Interviewer: The target is a MerR family transcriptional regulator from Marixanthomonas: MAHSKYIQVTTYCKQTKIDRDFVDALQQYGLIEVRTTQKEPCIAEDDITEIERMFRLHKELGINLEGIDTLNHLVKRMHDMEAELFKLKQRLKLYE

The starting binder is an antibody Fv: VH: EVQLVQSGPELKKPGASVKVSCKASGYTFTEGNMNWVRQAPGQGLEWMGWINTKTGEPTYADDFKGRFVFSLDTSVSTAYLQISSLKAEDTAVYYCERNYGESNWGQGTLVTVSS VL: DIQVTQSPSSLSASVGDRVTITCITSTDVRKAVNWYQQKPGKVPKLLISGASNLEPGVPSRFSGSGSGTDFTLTISSLQPEDVATYYCLQRRGGLRTFGQGTKVEIK

A model of the two together, with the target as the first chain:
Amino acid sequence: MAHSKYIQVTTYCKQTKIDRDFVDALQQYGLIEVRTTQKEPCIAEDDITEIERMFRLHKELGINLEGIDTLNHLVKRMHDMEAELFKLKQRLKLYE
Amino acid sequence: EVQLVQSGPELKKPGASVKVSCKASGYTFTEGNMNWVRQAPGQGLEWMGWINTKTGEPTYADDFKGRFVFSLDTSVSTAYLQISSLKAEDTAVYYCERNYGESNWGQGTLVTVSS
Amino acid sequence: DIQVTQSPSSLSASVGDRVTITCITSTDVRKAVNWYQQKPGKVPKLLISGASNLEPGVPSRFSGSGSGTDFTLTISSLQPEDVATYYCLQRRGGLRTFGQGTKVEIK
Repeated sequence: MAHSKYIQVTTYCKQTKIDRDFVDALQQYGLIEVRTTQKEPCIAEDDITEIERMFRLHKELGINLEGIDTLNHLVKRMHDMEAELFKLKQRLKLYE
Repeated sequence: EVQLVQSGPELKKPGASVKVSCKASGYTFTEGNMNWVRQAPGQGLEWMGWINTKTGEPTYADDFKGRFVFSLDTSVSTAYLQISSLKAEDTAVYYCERNYGESNWGQGTLVTVSS
Repeated sequence: DIQVTQSPSSLSASVGDRVTITCITSTDVRKAVNWYQQKPGKVPKLLISGASNLEPGVPSRFSGSGSGTDFTLTISSLQPEDVATYYCLQRRGGLRTFGQGTKVEIK
């Protein structure tokens, strides 16, 4: 795994105008990880897309963090089911 | 340097109340919720819940809904655990813990409940 | 609530042995598992966060792995100072659950 780049939580929130409280709540719910780097709390740049997606769900749809956690789980389950269906369809084609 | 300093040991009779304090220093108090963890003598760790240090809203684990109350005094960066109607089974070490980028534990407060 | 089952409950091994401790959750918690070490008479110390992220100052002989429901803490070469009880903690959502703990001793 290549080294992930990190951005300070304070810098990220200032640049994006995403509320610090929201980022802190995501960490508390296990939806992202915050790591202390050089004595400052930081997030991985690889997580930014997910943070912003979850922020839109919260801001635009009014979904609370419990709902976002549940939605993330269900979406993952749906993707796993789609992958399984694809595999089964490919195996079925072998009988044609 | 992040420090969580807890109040000293308590010896109580059944039916009494106790209030354990956890004073934080070395970081911005509102960065990271304050967790409370119980460890009865010779037993494992039990997560009791947490308090949101920005809003004061507590979350309790199911076994700790009732006699256990979390609170804050943000002016002195201190979290509190109050246990009412103490029972012998409440005898334990109570820890405060902050996990935000790193994990910091208080030294623990022994609460002993005996007749 | 999410149940967490930790195994074994205790183990005894020789210095230099590879030690493996497992933690199984009742539901998918993705990578939201931490591992703690508690030496006798001491407060717990975080070793691993996010299933596999080694905390600063923790010796490299400790490693964590797993995702979903199955998680492992590994000590590649057990040392005398590793005598302790180890706990996993699931931290998905608004609740936390500690495993029952694994006591590790030297033969």

Where do they meet?

Designer: The site spans the helix from R20 to Y29, the loop and strand through T36, and a helical face from E66 to D80. Binder residues carry H: or L: for heavy or light chain, numbered sequentially along each; target residues have no prefix. All structures and binding outcomes here are computed, not measured. Each candidate is compared with the parent, the best design so far.

Interviewer: In CDR-L3, L:G93 makes a backbone-to-backbone hydrogen bond with Y29. Would L:G93->F bind more strongly or more weakly?

Designer: Far more weakly, the prediction says. No reliable binding arrangement emerges, so I can only infer that this close approach leaves no room for a ring.

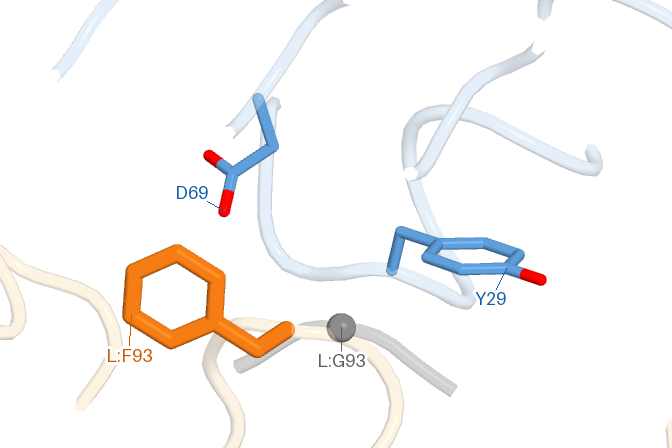
L:G93->F beside Y29 and D69, with the old side chain gray, the new one orange and target residues blue. Dashes in these pictures mark polar contacts in a single prediction; a bond that most other predictions lack is treated as absent in the text.

Interviewer: H:G101 in CDR-H3 hydrogen-bonds to T36 through its backbone. Could H:G101->R boost binding?

Designer: No, predicted binding falls, and the modelled placement is uncertain. Glycine's small size or flexibility may be what lets it pair with the strand.

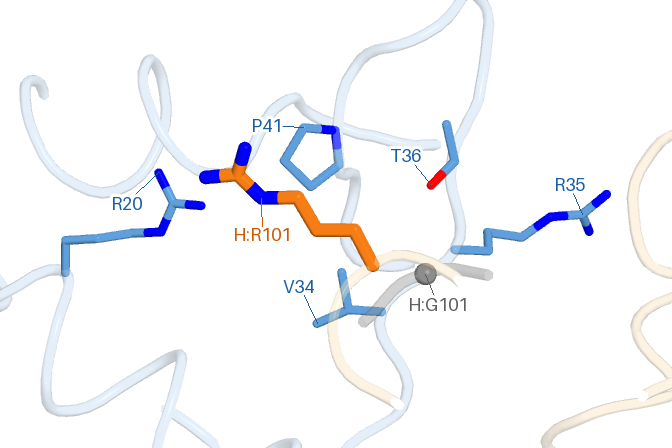
H:G101->R with R20, V34, R35, T36 and P41.

Interviewer: L:G94 in CDR-L3 only grazes Y29. A colleague thinks L:G94->K binds more poorly than the parent. Is that true?

Designer: No, it is predicted to bind better and becomes the parent. The lysine lies against Y29 and forms a salt bridge with E66, probably suiting both through its hydrocarbon stem and charged tip. Elsewhere, H:G101 gains a backbone bond with V34, while L:N53 leaves R35.

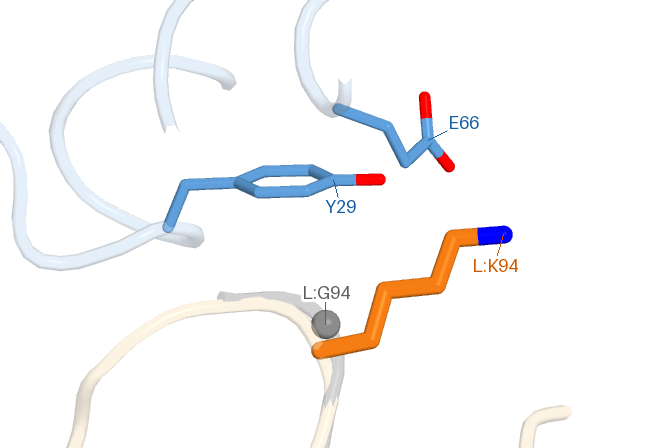
L:G94->K with Y29 and E66.

Interviewer: L:G50 in CDR-L2 hardly reaches E33. Is L:G50->F a stronger or weaker candidate?

Designer: Stronger, by prediction, so it is carried forward. The ring rests on G30, I32 and E33, apparently covering unused loop surface. E33 loses its salt bridge with L:R91 and sits near the like-charged L:E55, but gains hydrogen bonds from L:S49 and L:N53.

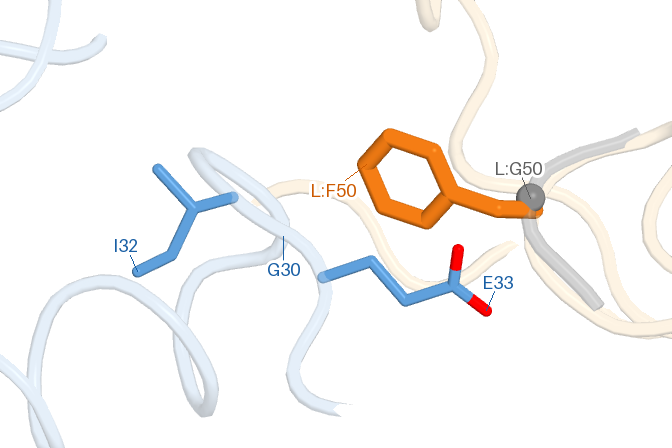
L:G50->F with G30, I32 and E33.

Interviewer: H:E31 in CDR-H1 forms a salt bridge with R20. Could H:E31->R improve affinity?

Designer: No, predicted affinity stays level, and the parent remains. The arginine still touches R20, now with matching charge, and H:K54 loses its salt bridge with D24. The contacts don't explain why this costs so little.

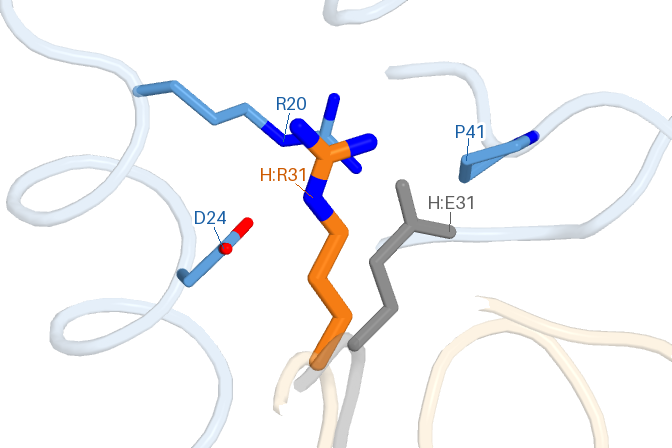
H:E31->R with R20, D24 and P41.

Interviewer: The backbone of L:L54 in CDR-L2 hydrogen-bonds to R35. Is my colleague right to expect poorer binding from L:L54->D?

Designer: No, modelled binding is comparable, and we keep leucine. The bond survives, presumably because it doesn't involve the side chain.

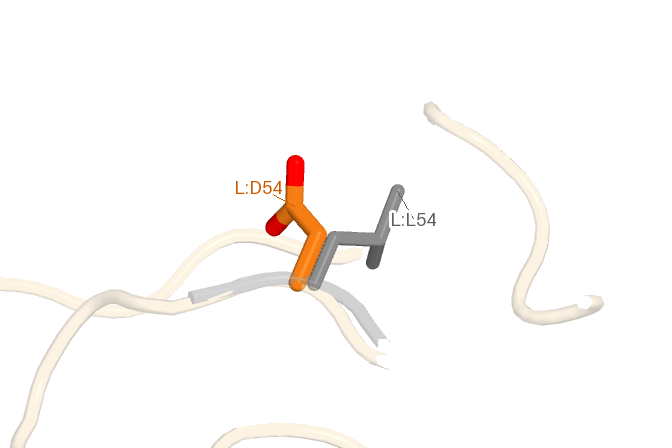
L:L54->D, with no target residue near enough to show.

Interviewer: H:E102 in CDR-H3 just brushes T36. Would H:E102->D be stronger or weaker?

Designer: Neither; it is predicted to be equivalent and isn't adopted. Aspartate keeps the charge and the glancing contact, so shortening probably sacrifices little.

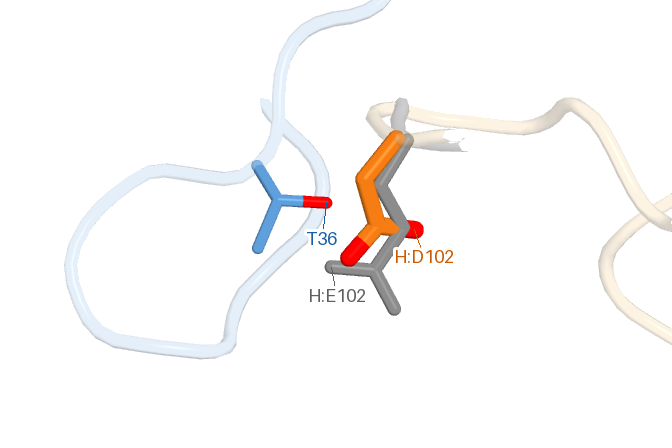
H:E102->D with T36.

Interviewer: H:Y100 in CDR-H3 hydrogen-bonds to R20 and D24 and nestles against D24, Q27, V34 and P41. Could H:Y100->R strengthen binding?

Designer: No, it is expected to weaken it. Arginine forms a salt bridge with D24 but brings positive charge near R20 and loses the ring's packing. The H:K54 bridge to D24 also goes, as do backbone bonds from H:N99 to Q27 and H:G101 to V34. Tyrosine seems to brace this whole region.

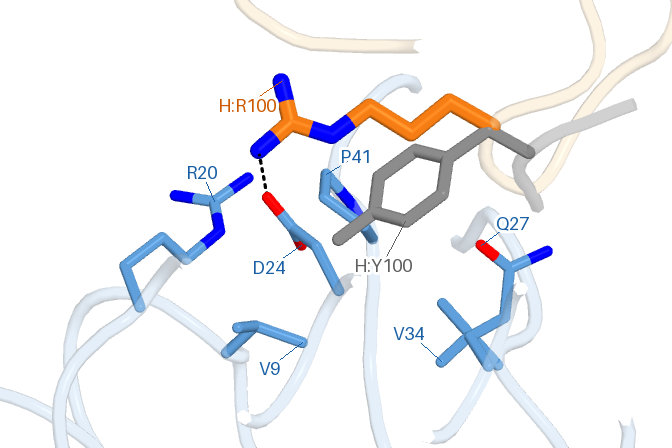
H:Y100->R with V9, R20, D24, Q27, V34 and P41.

Interviewer: L:R92 in CDR-L3 lies along D69 and H73, with a salt bridge to the first and a hydrogen bond to the second. My colleague suspects L:R92->Q binds worse. Do you agree?

Designer: The prediction sides with your colleague. Glutamine still touches D69 but loses the bridge and the H73 contacts, suggesting that charge and reach matter here.

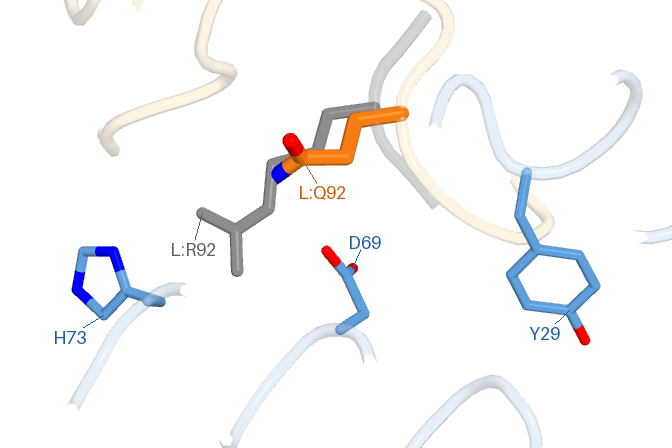
L:R92->Q with Y29, D69 and H73.

Interviewer: Back at L:L54, with its backbone bond to R35, is L:L54->F stronger or weaker?

Designer: About the same in the model, so leucine stays. The bond persists again. With both an acid and a ring tolerated, this side chain appears to contribute little.

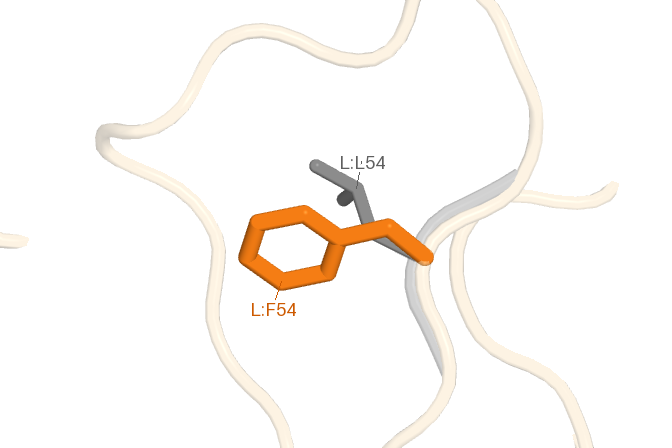
L:L54->F, with no target residue within drawing range.

Interviewer: L:F50 covers G30, I32 and E33. Could L:F50->L enhance binding?

Designer: No, predicted binding drops sharply. Leucine contacts only E33, and L:S49 loses a hydrogen bond to R35. Small gains elsewhere, including an L:R91 bond to the Q28 backbone, don't compensate. The loop seems to need a broad, flat face beyond mere hydrophobicity.

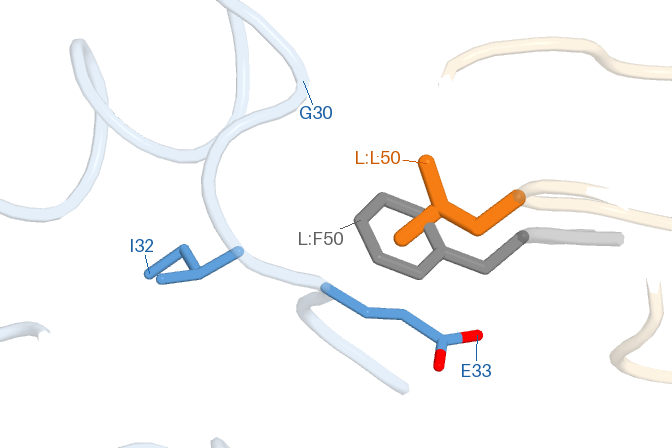
L:F50->L with G30, I32 and E33.

Interviewer: Framework residue L:S49 hydrogen-bonds to E33 and R35. Does L:S49->R bind more poorly, as my colleague believes?

Designer: Yes, according to the prediction. Arginine gains a salt bridge with E33 but sits near the positive R35, which loses its own bridge to L:E55. A small hydroxyl probably serves these oppositely charged neighbours better.

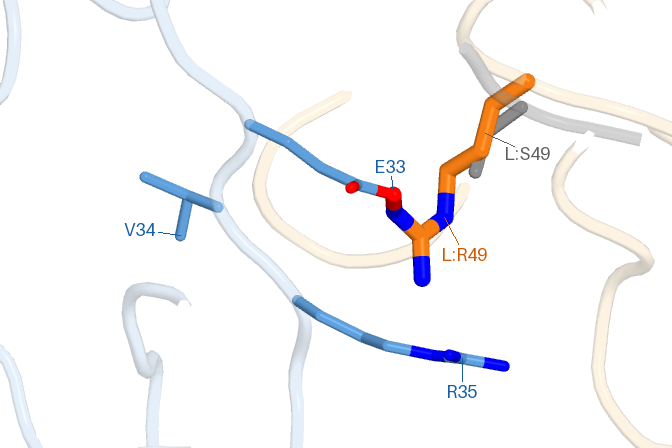
L:S49->R with E33, V34 and R35.

Interviewer: H:N35 in CDR-H1 has no consistent target contact. Would H:N35->E make a stronger or weaker candidate?

Designer: A stronger one in the model, and it becomes the parent. Glutamate hydrogen-bonds to Q28, likely because its extra length brings an acceptor within reach of that amide.

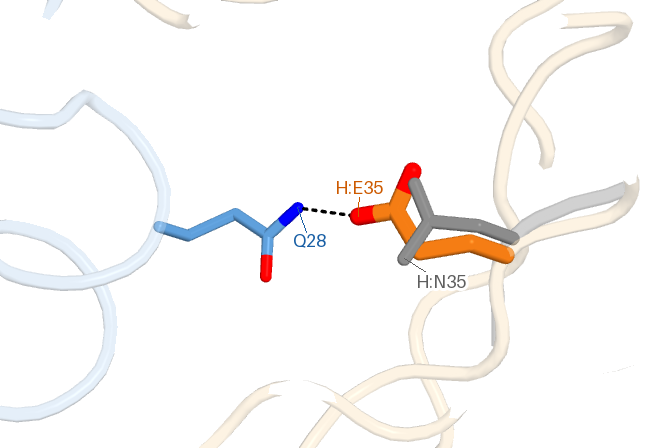
H:N35->E with Q28.

Interviewer: H:G101 now pairs with the backbones of both V34 and T36. Could H:G101->Q raise affinity?

Designer: No, computed affinity is much lower. Glutamine touches P41 and retains a backbone bond to T36, but the strand pairing disappears. H:E31 also loses R20, and H:N33 its hydrogen bond to Q28. As with arginine, a long side chain may keep the loop from seating.

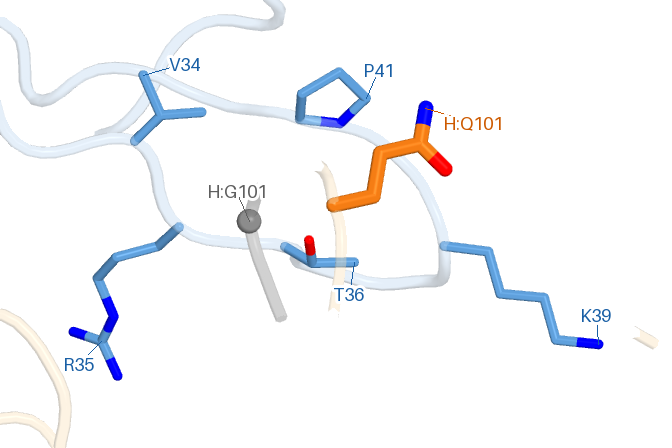
H:G101->Q with V34, R35, T36, K39 and P41.

Interviewer: L:R92 still bridges to D69 and leans on H73. My colleague expects L:R92->N to bind worse. What is your opinion?

Designer: The prediction agrees. Asparagine only skims Y29, D69 and H73. Like glutamine, it is shorter and neutral, which plausibly explains both losses.

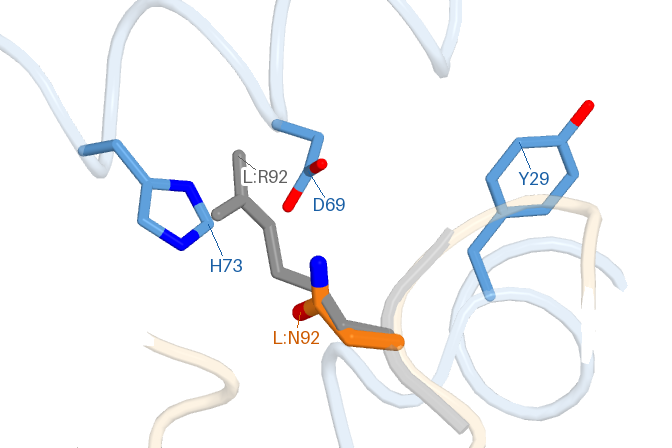
L:R92->N with Y29, D69 and H73.

Interviewer: Which design is best overall?

Designer: The one carrying L:G94->K + L:G50->F + H:N35->E. It is predicted to bind far better than the start, with a confidently modelled interface.

Its sequence is: VH: EVQLVQSGPELKKPGASVKVSCKASGYTFTEGNMEWVRQAPGQGLEWMGWINTKTGEPTYADDFKGRFVFSLDTSVSTAYLQISSLKAEDTAVYYCERNYGESNWGQGTLVTVSS VL: DIQVTQSPSSLSASVGDRVTITCITSTDVRKAVNWYQQKPGKVPKLLISFASNLEPGVPSRFSGSGSGTDFTLTISSLQPEDVATYYCLQRRGKLRTFGQGTKVEIK

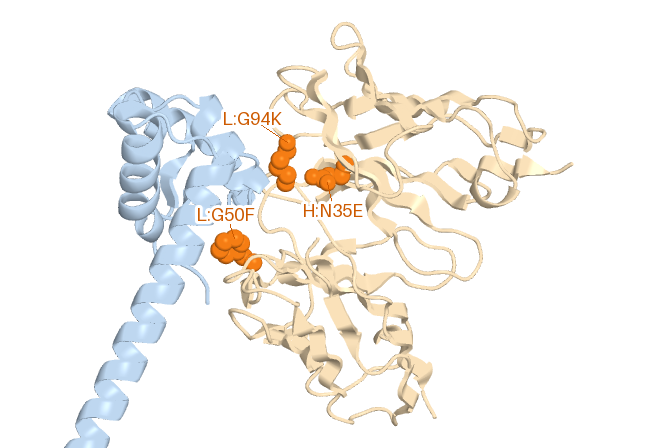
The whole final complex, target pale blue and binder pale orange, with side chains that differ from the start as orange spheres.

Interviewer: What does this target want from a binder?

Designer: The predictions favor aromatic rings in two places: H:Y100 among R20, D24, Q27, V34 and P41, and L:F50 over the loop from G30 to E33. They favor long, positive side chains facing the acidic helix, L:R92 for D69 and L:K94 for E66, and an acceptor that reaches Q28, as H:E35 does. Keep glycine at L:G93 and H:G101, where backbones pair, and a small polar residue at L:S49. H:E31, H:E102 and L:L54 tolerate the replacements tried, without predicted gain. Avoid adding bulk at the backbone pairings, replacing those rings with leucine or arginine, neutralizing L:R92, or buying one salt bridge at the cost of the surrounding contacts.